Engineer: The target is monomethylamine corrinoid protein 2 (mtmC2) from Methanosarcina mazei.

Target sequence: MTNTEIFNKLTNAIVTQDIAGCAKLTQEALDAGISPLDIITKGLSPGMKIIGDKFEAAEIFLPQIMMSGKAMSSAMEILTPELEKTKVEGEEGTGLAITFVAEGDIHDIGHRLVTTMLGANGFDILDLGVDVLNETVIEEAAKRKGQKIILVGSALMTTSMLGQKDLMDRLREENLRDSVKCMFGGAPVSDKWIDEIGADATAENAAEAAKVALNVMK

Starting antibody Fv: VH: QVQLVESGGGVVQPGRSLRLSCAASGFTFSNYGMHWVRQAPGKGLEWVAVISFSGRYKYSVDSVKGRFTISRDNSKNTLFLQMNSLRAEDTAVYYCARHPEYSGYFDYWGQGTTVTVSS VL: QSVLTQPPSVSAAPGQKVTISCSGSSSNIGKNYVSWYQQLPGTAPKLLIYDNNKRPSGIPDRFSGSKSGTSTTLGITGLQTGDEADYYCGAWDSSLSAWVFGGGTKLTVL

Predicted structure:
Amino acid sequence: MTNTEIFNKLTNAIVTQDIAGCAKLTQEALDAGISPLDIITKGLSPGMKIIGDKFEAAEIFLPQIMMSGKAMSSAMEILTPELEKTKVEGEEGTGLAITFVAEGDIHDIGHRLVTTMLGANGFDILDLGVDVLNETVIEEAAKRKGQKIILVGSALMTTSMLGQKDLMDRLREENLRDSVKCMFGGAPVSDKWIDEIGADATAENAAEAAKVALNVMK
Amino acid sequence: QVQLVESGGGVVQPGRSLRLSCAASGFTFSNYGMHWVRQAPGKGLEWVAVISFSGRYKYSVDSVKGRFTISRDNSKNTLFLQMNSLRAEDTAVYYCARHPEYSGYFDYWGQGTTVTVSS
Amino acid sequence: QSVLTQPPSVSAAPGQKVTISCSGSSSNIGKNYVSWYQQLPGTAPKLLIYDNNKRPSGIPDRFSGSKSGTSTTLGITGLQTGDEADYYCGAWDSSLSAWVFGGGTKLTVL
């Protein structure tokens, strides 16, 4: 079975809520010598993107996306120990990633994945969780003024995207904008939006988020 | 300790409405998806509806779609089920149940509240 | 008719072992993790087994779960009179887009 065939099967297992199949294929991919990062970025994450798009389009509903989340979680139970073995040693000054979701219903799956990927790439993590007010993010950044900080926020819906603009405006008002880097992701977030609100970066998926964050923090 | 306490059940005629409540304590309510599950007299368990953490997303079984609405108020740690156009087959004990994130099971259940629909 | 099939009753003496079966299909038990619930007379269901064979904190190891193909089994050893209850299996069904349960098995401890 080729790597492309394995990735397609992993994607399909997420999309069809095949929990047992997803876990089995994940272990088979590891046994075949595929890196944990490639399994996530080329197999699992594309499945979660398809599911999120279908949910936004009302093609599927809450139970399906919850059970796709269970499939992803089952795969991550296998992959997280393997990612920790590849954690970078000797890194200095990578920084602190403060991760959060303004709306937690569905983005919590992606949020947890982004947080895991950032930690695996050498970031210290402060995970604020879900339903996080902009005030809380501002407060945590202010407490740590002078540290290397990246704020990492996610949005699934256009309405939660407007909160990103408010956060950027408040960072400027509090004289914190230059103290932090700001990265936002999620299905509605575009490069044009990032430029418009004056944030630093976006990424298309959780694995790319870690790479982009490392680059931004250089 | 986790507690879920249902209320609002009663005896009503077909076509009437009831609103059930479930008071939650002992955990961070807003971190959990919540469900309603019912049990008709002498029968097994039937899943009814689910609501997401924030209450933004909801889904219910076909037999109650358009008649029942699940909702929550996270500031009051309370889950609700608005039941309209009640039918005799809706007669059951109604339980609220907690769904741990990324799970396929219900880890805590309330004691239930009884709804009887009869003429 | 319940989507998942359980025997309506089983019985055994105190101290003995009993098993309770649950049969489903590829769209539920075959693809998905199974949970088991105990319902003591006049009480709400209580989680006994999740993710096929895992026990929540406080459930003694004389309760066990297993899964093979489209079937699952609850095992109870060292039966006690307090184990007399109805037992339900449950799983997500991807075809129905619903959580489904068995019809329940009444355990009598003689």

Analyst: All structures and binding changes here are computed predictions, unconfirmed by measurement.

Engineer: With each chain numbered sequentially, the first step is heavy p.His99Phe/p.Pro100Tyr/p.Glu101Asp, in CDR-H3. What happens?

Analyst: The calculation rates it as poorly as the start. Neither design has a reliable placement on the target, so there are no contacts to compare. The starting design stays.

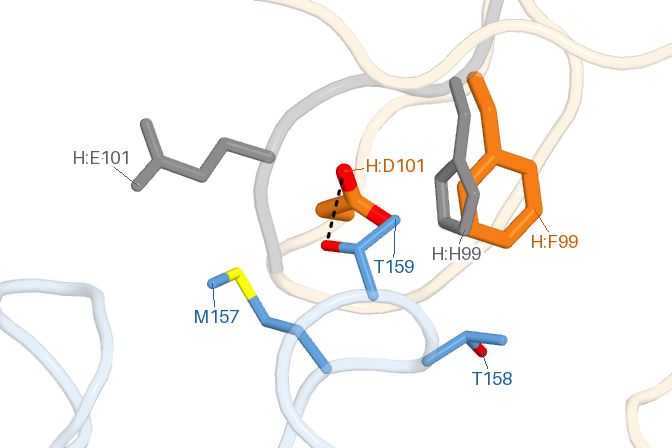
Heavy p.His99Phe/p.Glu101Asp near target Met157, Thr158 and Thr159, with the old binder overlaid on the new pose, old side chains gray, new ones orange and target residues blue. Only one of the repeated predictions is pictured each time, with dashes for its possible hydrogen bonds; the text goes by what most predictions agree on, which may be fewer bonds.

Engineer: What about heavy p.His35Tyr/p.Tyr102Phe/p.Ser103Trp?

Analyst: No improvement is predicted. These aromatic substitutions in CDR-H1 and CDR-H3 leave the binding mode unresolved and are dropped.

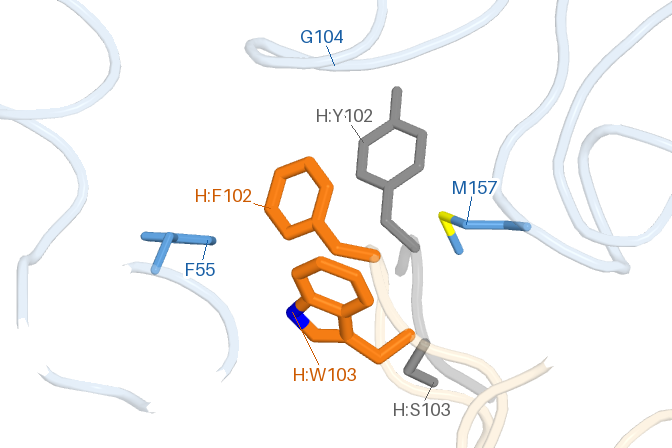
Overlay of heavy p.Tyr102Phe/p.Ser103Trp near target Phe55, Gly104 and Met157.

Engineer: And heavy p.Asn31Leu/p.Tyr57Ile?

Analyst: The prediction is just as poor. Aliphatic side chains in CDR-H1 and CDR-H2 yield no dependable complex either, so the start remains the best design so far.

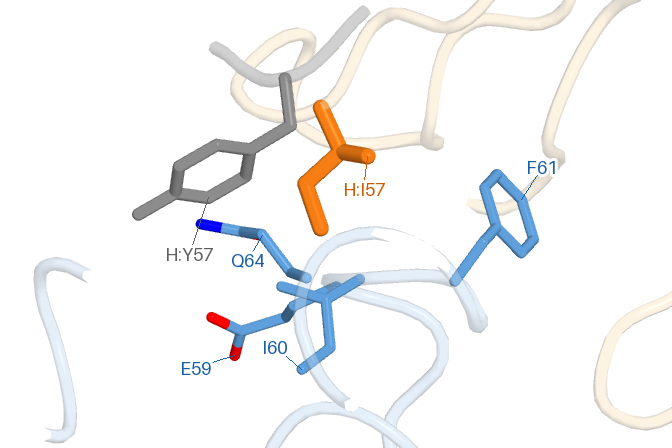
Overlay of heavy p.Tyr57Ile near target Glu59, Ile60, Phe61 and Gln64.

Engineer: How does heavy p.Gly33Ala/p.Pro100Tyr/p.Glu101Asp fare?

Analyst: It is predicted to be helpful and becomes the best design so far. A defined complex appears, with heavy Asp101 forming a salt bridge to target Arg112. Heavy Ala33, in CDR-H1, only grazes target Met66, and heavy Tyr100 has no consistent partner.

The first step shared two of these substitutions, which points to gaining heavy Ala33, keeping heavy His99, or both. Alanine restricts the backbone more than glycine and may steady the loop.

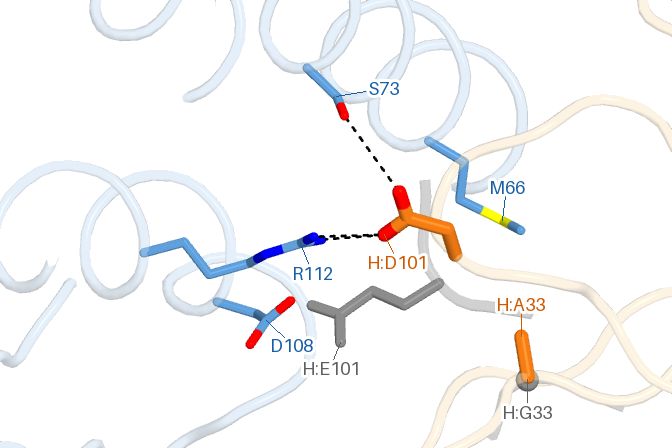
Heavy p.Gly33Ala/p.Glu101Asp with target Met66, Ser73, Asp108 and Arg112.

Engineer: From there, what does heavy p.Ala33Gly/p.Ser103Gly/p.Gly104Tyr do?

Analyst: It is probably harmful, by the calculation, and is not kept. Beforehand, heavy Ala33 brushes target Met66, heavy Ser103 target Met67 and Lys70, and heavy Gly104 target Met67. Afterward the placement is uncertain. Such faint contacts explain little, but redistributing glycines may change the loops' shapes.

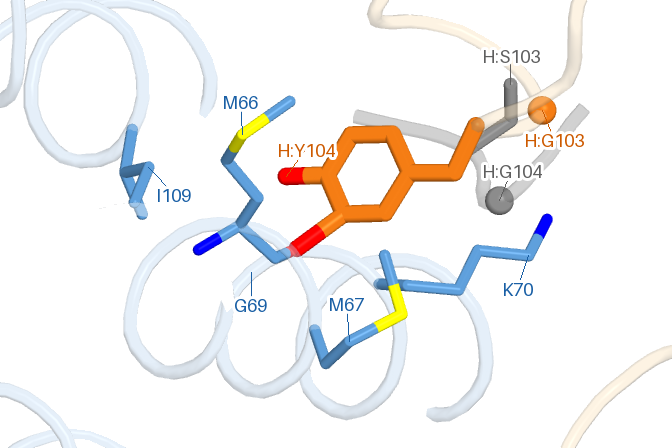
Overlay of heavy p.Ser103Gly/p.Gly104Tyr near target Met66, Met67 and Lys70.

Engineer: What comes of heavy p.Tyr57Phe/p.His99Tyr?

Analyst: The calculation favors the pair, and both carry forward. Heavy Phe57 rests against target Phe55, Leu62, Asp105 and Ile106, as the tyrosine did. Heavy Tyr99 takes over histidine's contact with target Met66. Elsewhere, heavy Tyr102 loses its hydrogen bond and packing with target Asp108.

The contacts do not account for the gain. A larger ring may cover the methionine better, but this step cannot separate the two substitutions.

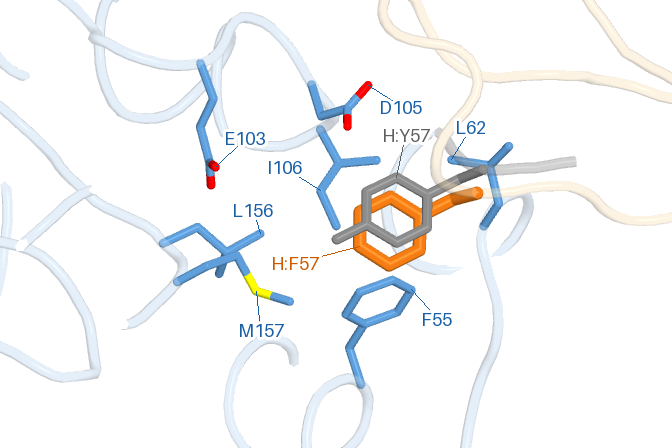
Heavy p.Tyr57Phe with target Phe55, Leu62, Asp105 and Ile106.

Engineer: Next is heavy p.Ser30Arg/p.Phe57Tyr with light p.Ser35Tyr. What is the result?

Analyst: It is predicted to be harmless but no better, so it is set aside. Neither serine has a lasting contact, whereas heavy Arg30 forms a salt bridge with target Asp131 and light Tyr35 just reaches target Lys70. Heavy Tyr102 also regains target Asp108. However, heavy position 57 loses target Asp105 and light Lys31 loses target Asp18, so gains and losses may cancel.

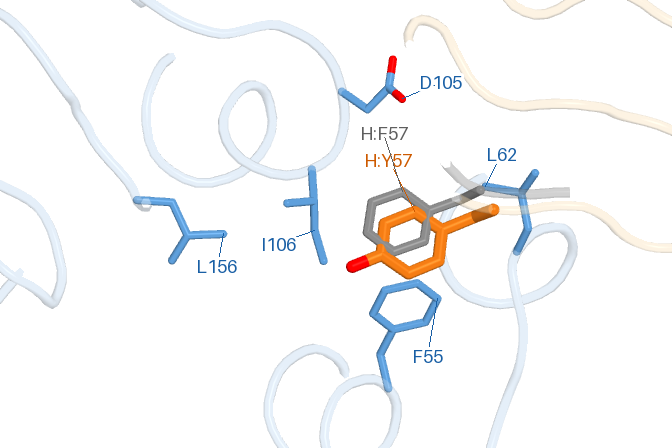
Heavy p.Phe57Tyr with target Phe55, Leu62, Asp105 and Ile106.

Engineer: And heavy p.Ser54His/p.Phe57Tyr, both in CDR-H2?

Analyst: Predicted binding is about the same, and the best design so far stands. Heavy Ser54 hydrogen-bonds to target Asp105 through both side chain and backbone. Histidine keeps the backbone bond, bonds to the backbone of target Glu103 and Gly104, and lies against all three. Possibly offsetting this, heavy Tyr57 lacks the contact with target Asp105, and light Lys54 loses its salt bridge to target Glu77.

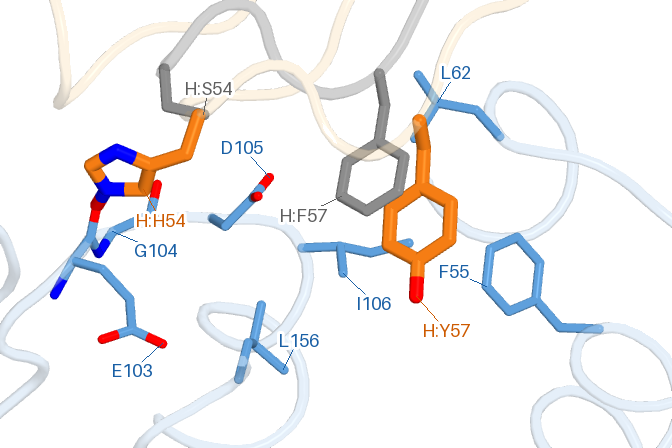
Heavy p.Ser54His/p.Phe57Tyr with target Phe55, Leu62, Glu103, Gly104 and Asp105.

Engineer: What if heavy p.Ser54His/p.Phe57Tyr comes with light p.Ser35Tyr/p.Gly90Gln?

Analyst: The calculation is again indifferent, and nothing is retained. Heavy His54 replaces serine's bonds with packing and hydrogen bonds along the backbone of target Gly104, Asp105 and Ile106. Heavy Tyr57 trades target Asp105 for Met157. Light Tyr35 skims target Lys70, while light position 90 stays out of steady contact. The salt bridge from heavy Asp101 to target Arg112 disappears, perhaps cancelling any benefit.

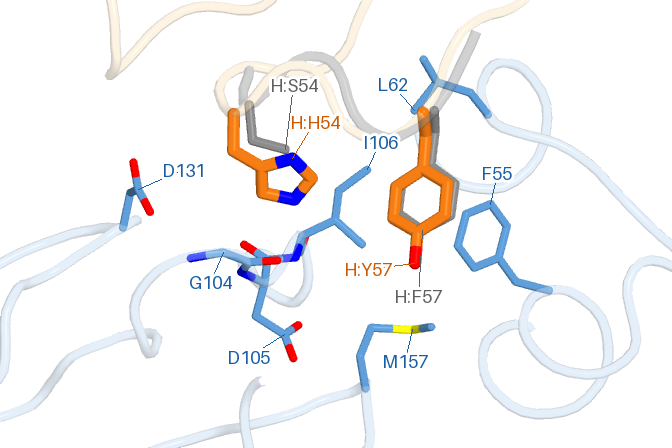
Heavy p.Ser54His/p.Phe57Tyr with target Gly104, Asp105, Ile106 and Met157.

Engineer: How about heavy p.Ala33Gly/p.Tyr100Ser?

Analyst: It is predicted to be very harmful and is discarded. The complex is no longer well defined, although heavy Ala33 only grazed target Met66 and heavy Tyr100 had no stable contact. One or both may support the loop conformations that other residues need to reach the target.

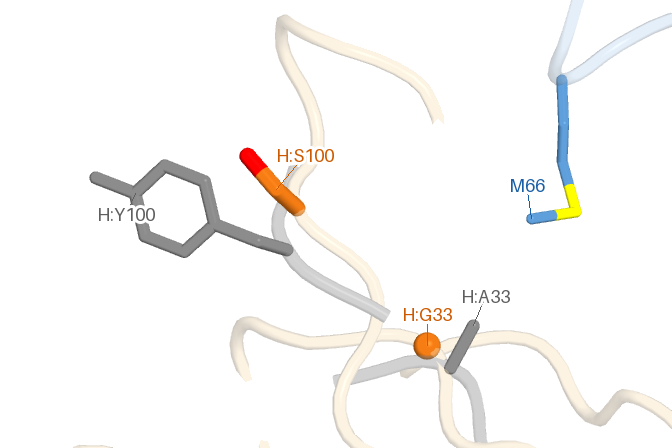
Heavy p.Ala33Gly/p.Tyr100Ser with target Met66.

Engineer: What happens with heavy p.Ala33Gly/p.Phe57Leu/p.Tyr99His?

Analyst: This is strongly disfavored by the calculation and is also dropped. Beforehand, heavy Phe57 covers the patch around target Phe55 and Leu62, and heavy Tyr99 meets target Met66. Afterward no placement is trustworthy. Smaller side chains may fill these sites poorly. Every design with heavy Gly33 has also lacked a defined complex, though that substitution has not appeared alone.

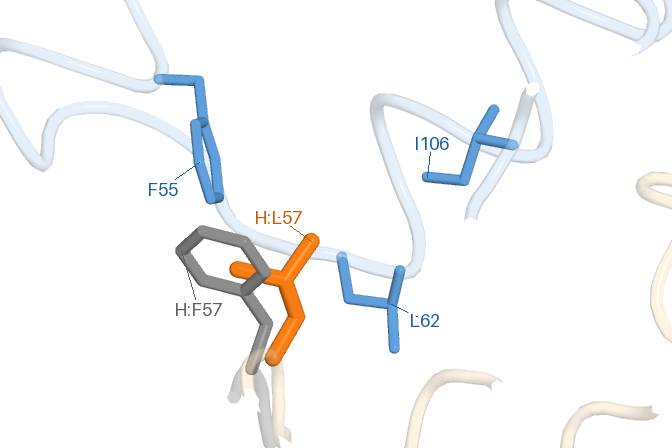
Overlay of heavy p.Phe57Leu near target Phe55, Leu62 and Ile106.

Engineer: And heavy p.Ser30Arg/p.Ser54His with light p.Gly90Gln?

Analyst: It is slightly favored by the calculation and becomes the best design so far. Heavy His54 exchanges serine's hydrogen bonds to target Asp105 for packing against target Gly104 and Ile106. Heavy Arg30 makes glancing contact with target Val130 and Asp131, where serine had no regular partner. Light Gln90, in CDR-L3, has no steady contact, like the glycine before it.

Nearby, heavy Asn31 gains target Val130 and heavy Phe53 gains target Ile106. A closer nonpolar fit may explain the small gain, but no single substitution can be credited.

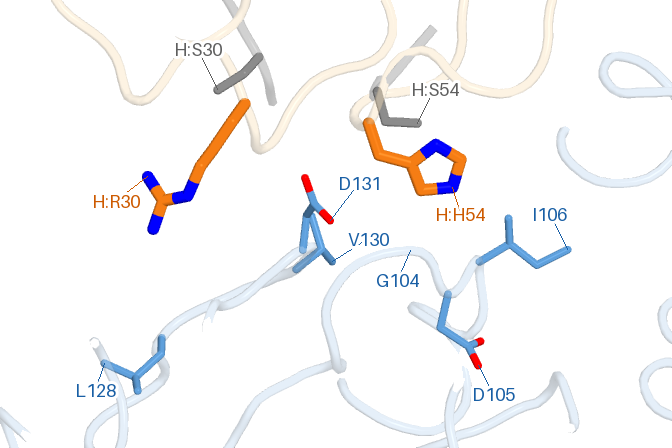
Heavy p.Ser30Arg/p.Ser54His with target Gly104, Asp105, Ile106, Val130 and Asp131.

Engineer: What does heavy p.Phe57Tyr do alone?

Analyst: It is predicted to be harmless, with no advantage, so phenylalanine stays. Either ring meets target Phe55, Leu62 and Ile106, though tyrosine loses target Met157. Heavy Tyr102 gains a hydrogen bond to target Asp108, while heavy Ser103 loses one to target Lys70 and light Lys54 loses its salt bridge. The hydroxyl seems to matter little, suggesting that heavy Tyr99 drove the earlier paired gain, although the background now differs.

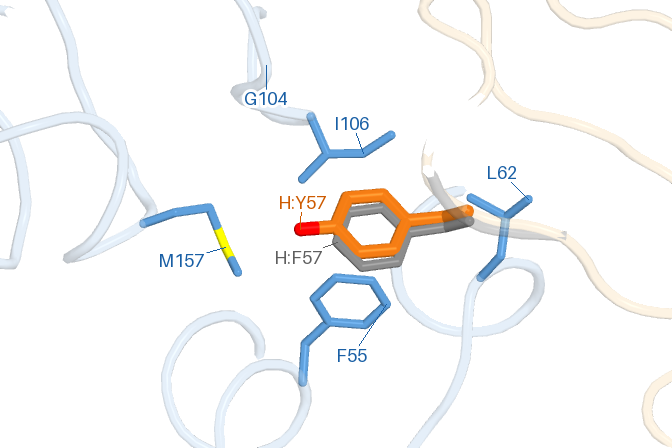
Heavy p.Phe57Tyr with target Phe55, Leu62, Ile106 and Met157.

Engineer: And heavy p.Phe53Tyr?

Analyst: The calculation finds little difference, and it is not adopted. This CDR-H2 ring still lies against target Ile106, Val130 and Asp131, shifts its packing from target Asp105 to His107, and adds hydrogen bonds to the backbone of target Asp105, Ile106 and His107. Meanwhile, heavy Ser103 loses target Lys70 and light Trp99 loses target Met67. The new bonds may only repay those losses and the cost of removing water from the hydroxyl.

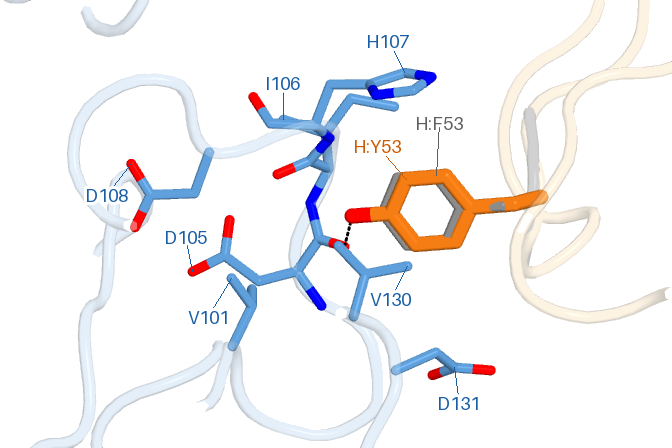
Heavy p.Phe53Tyr with target Asp105, Ile106, His107, Val130 and Asp131.

Engineer: Which design is best overall?

Analyst: The one carrying heavy p.Ser30Arg/p.Gly33Ala/p.Ser54His/p.Tyr57Phe/p.His99Tyr/p.Pro100Tyr/p.Glu101Asp and light p.Gly90Gln. It is predicted to bind far better than the start, with moderate confidence in the interface.

Final sequence: VH: QVQLVESGGGVVQPGRSLRLSCAASGFTFRNYAMHWVRQAPGKGLEWVAVISFHGRFKYSVDSVKGRFTISRDNSKNTLFLQMNSLRAEDTAVYYCARYYDYSGYFDYWGQGTTVTVSS VL: QSVLTQPPSVSAAPGQKVTISCSGSSSNIGKNYVSWYQQLPGTAPKLLIYDNNKRPSGIPDRFSGSKSGTSTTLGITGLQTGDEADYYCQAWDSSLSAWVFGGGTKLTVL

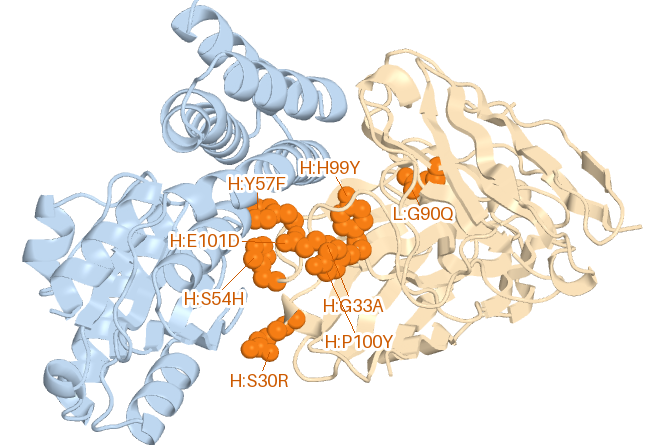
The whole final complex, with the target pale blue, the binder pale orange and side chains that differ from the start as orange spheres.

Engineer: So what does this target want from a binder?

Analyst: The predictions favor aromatic side chains over its nonpolar patches. Heavy Tyr99 and light Trp92 and Trp99 together cover target Pro63, Met66 and Met67. Phenylalanine or tyrosine serves at heavy 57, against target Phe55, Leu62 and Ile106, and at heavy 53, against target Ile106 and Val130.

Complementary charges accompany this packing: heavy Asp101 with target Arg112, light Asp51 with target Lys70, and light Lys54 with target Glu77. These light residues, like the tryptophans, are never varied, so their roles rest on modelled contacts alone.

The predictions also favor keeping heavy Ala33 and Tyr100, despite their scant contact. They disfavor combinations that restore glycine at heavy 33, especially with smaller side chains at heavy 57 and 99, or at heavy 100. Extra hydrogen bonds or salt bridges bring no predicted gain in the steps where they come at the expense of other contacts.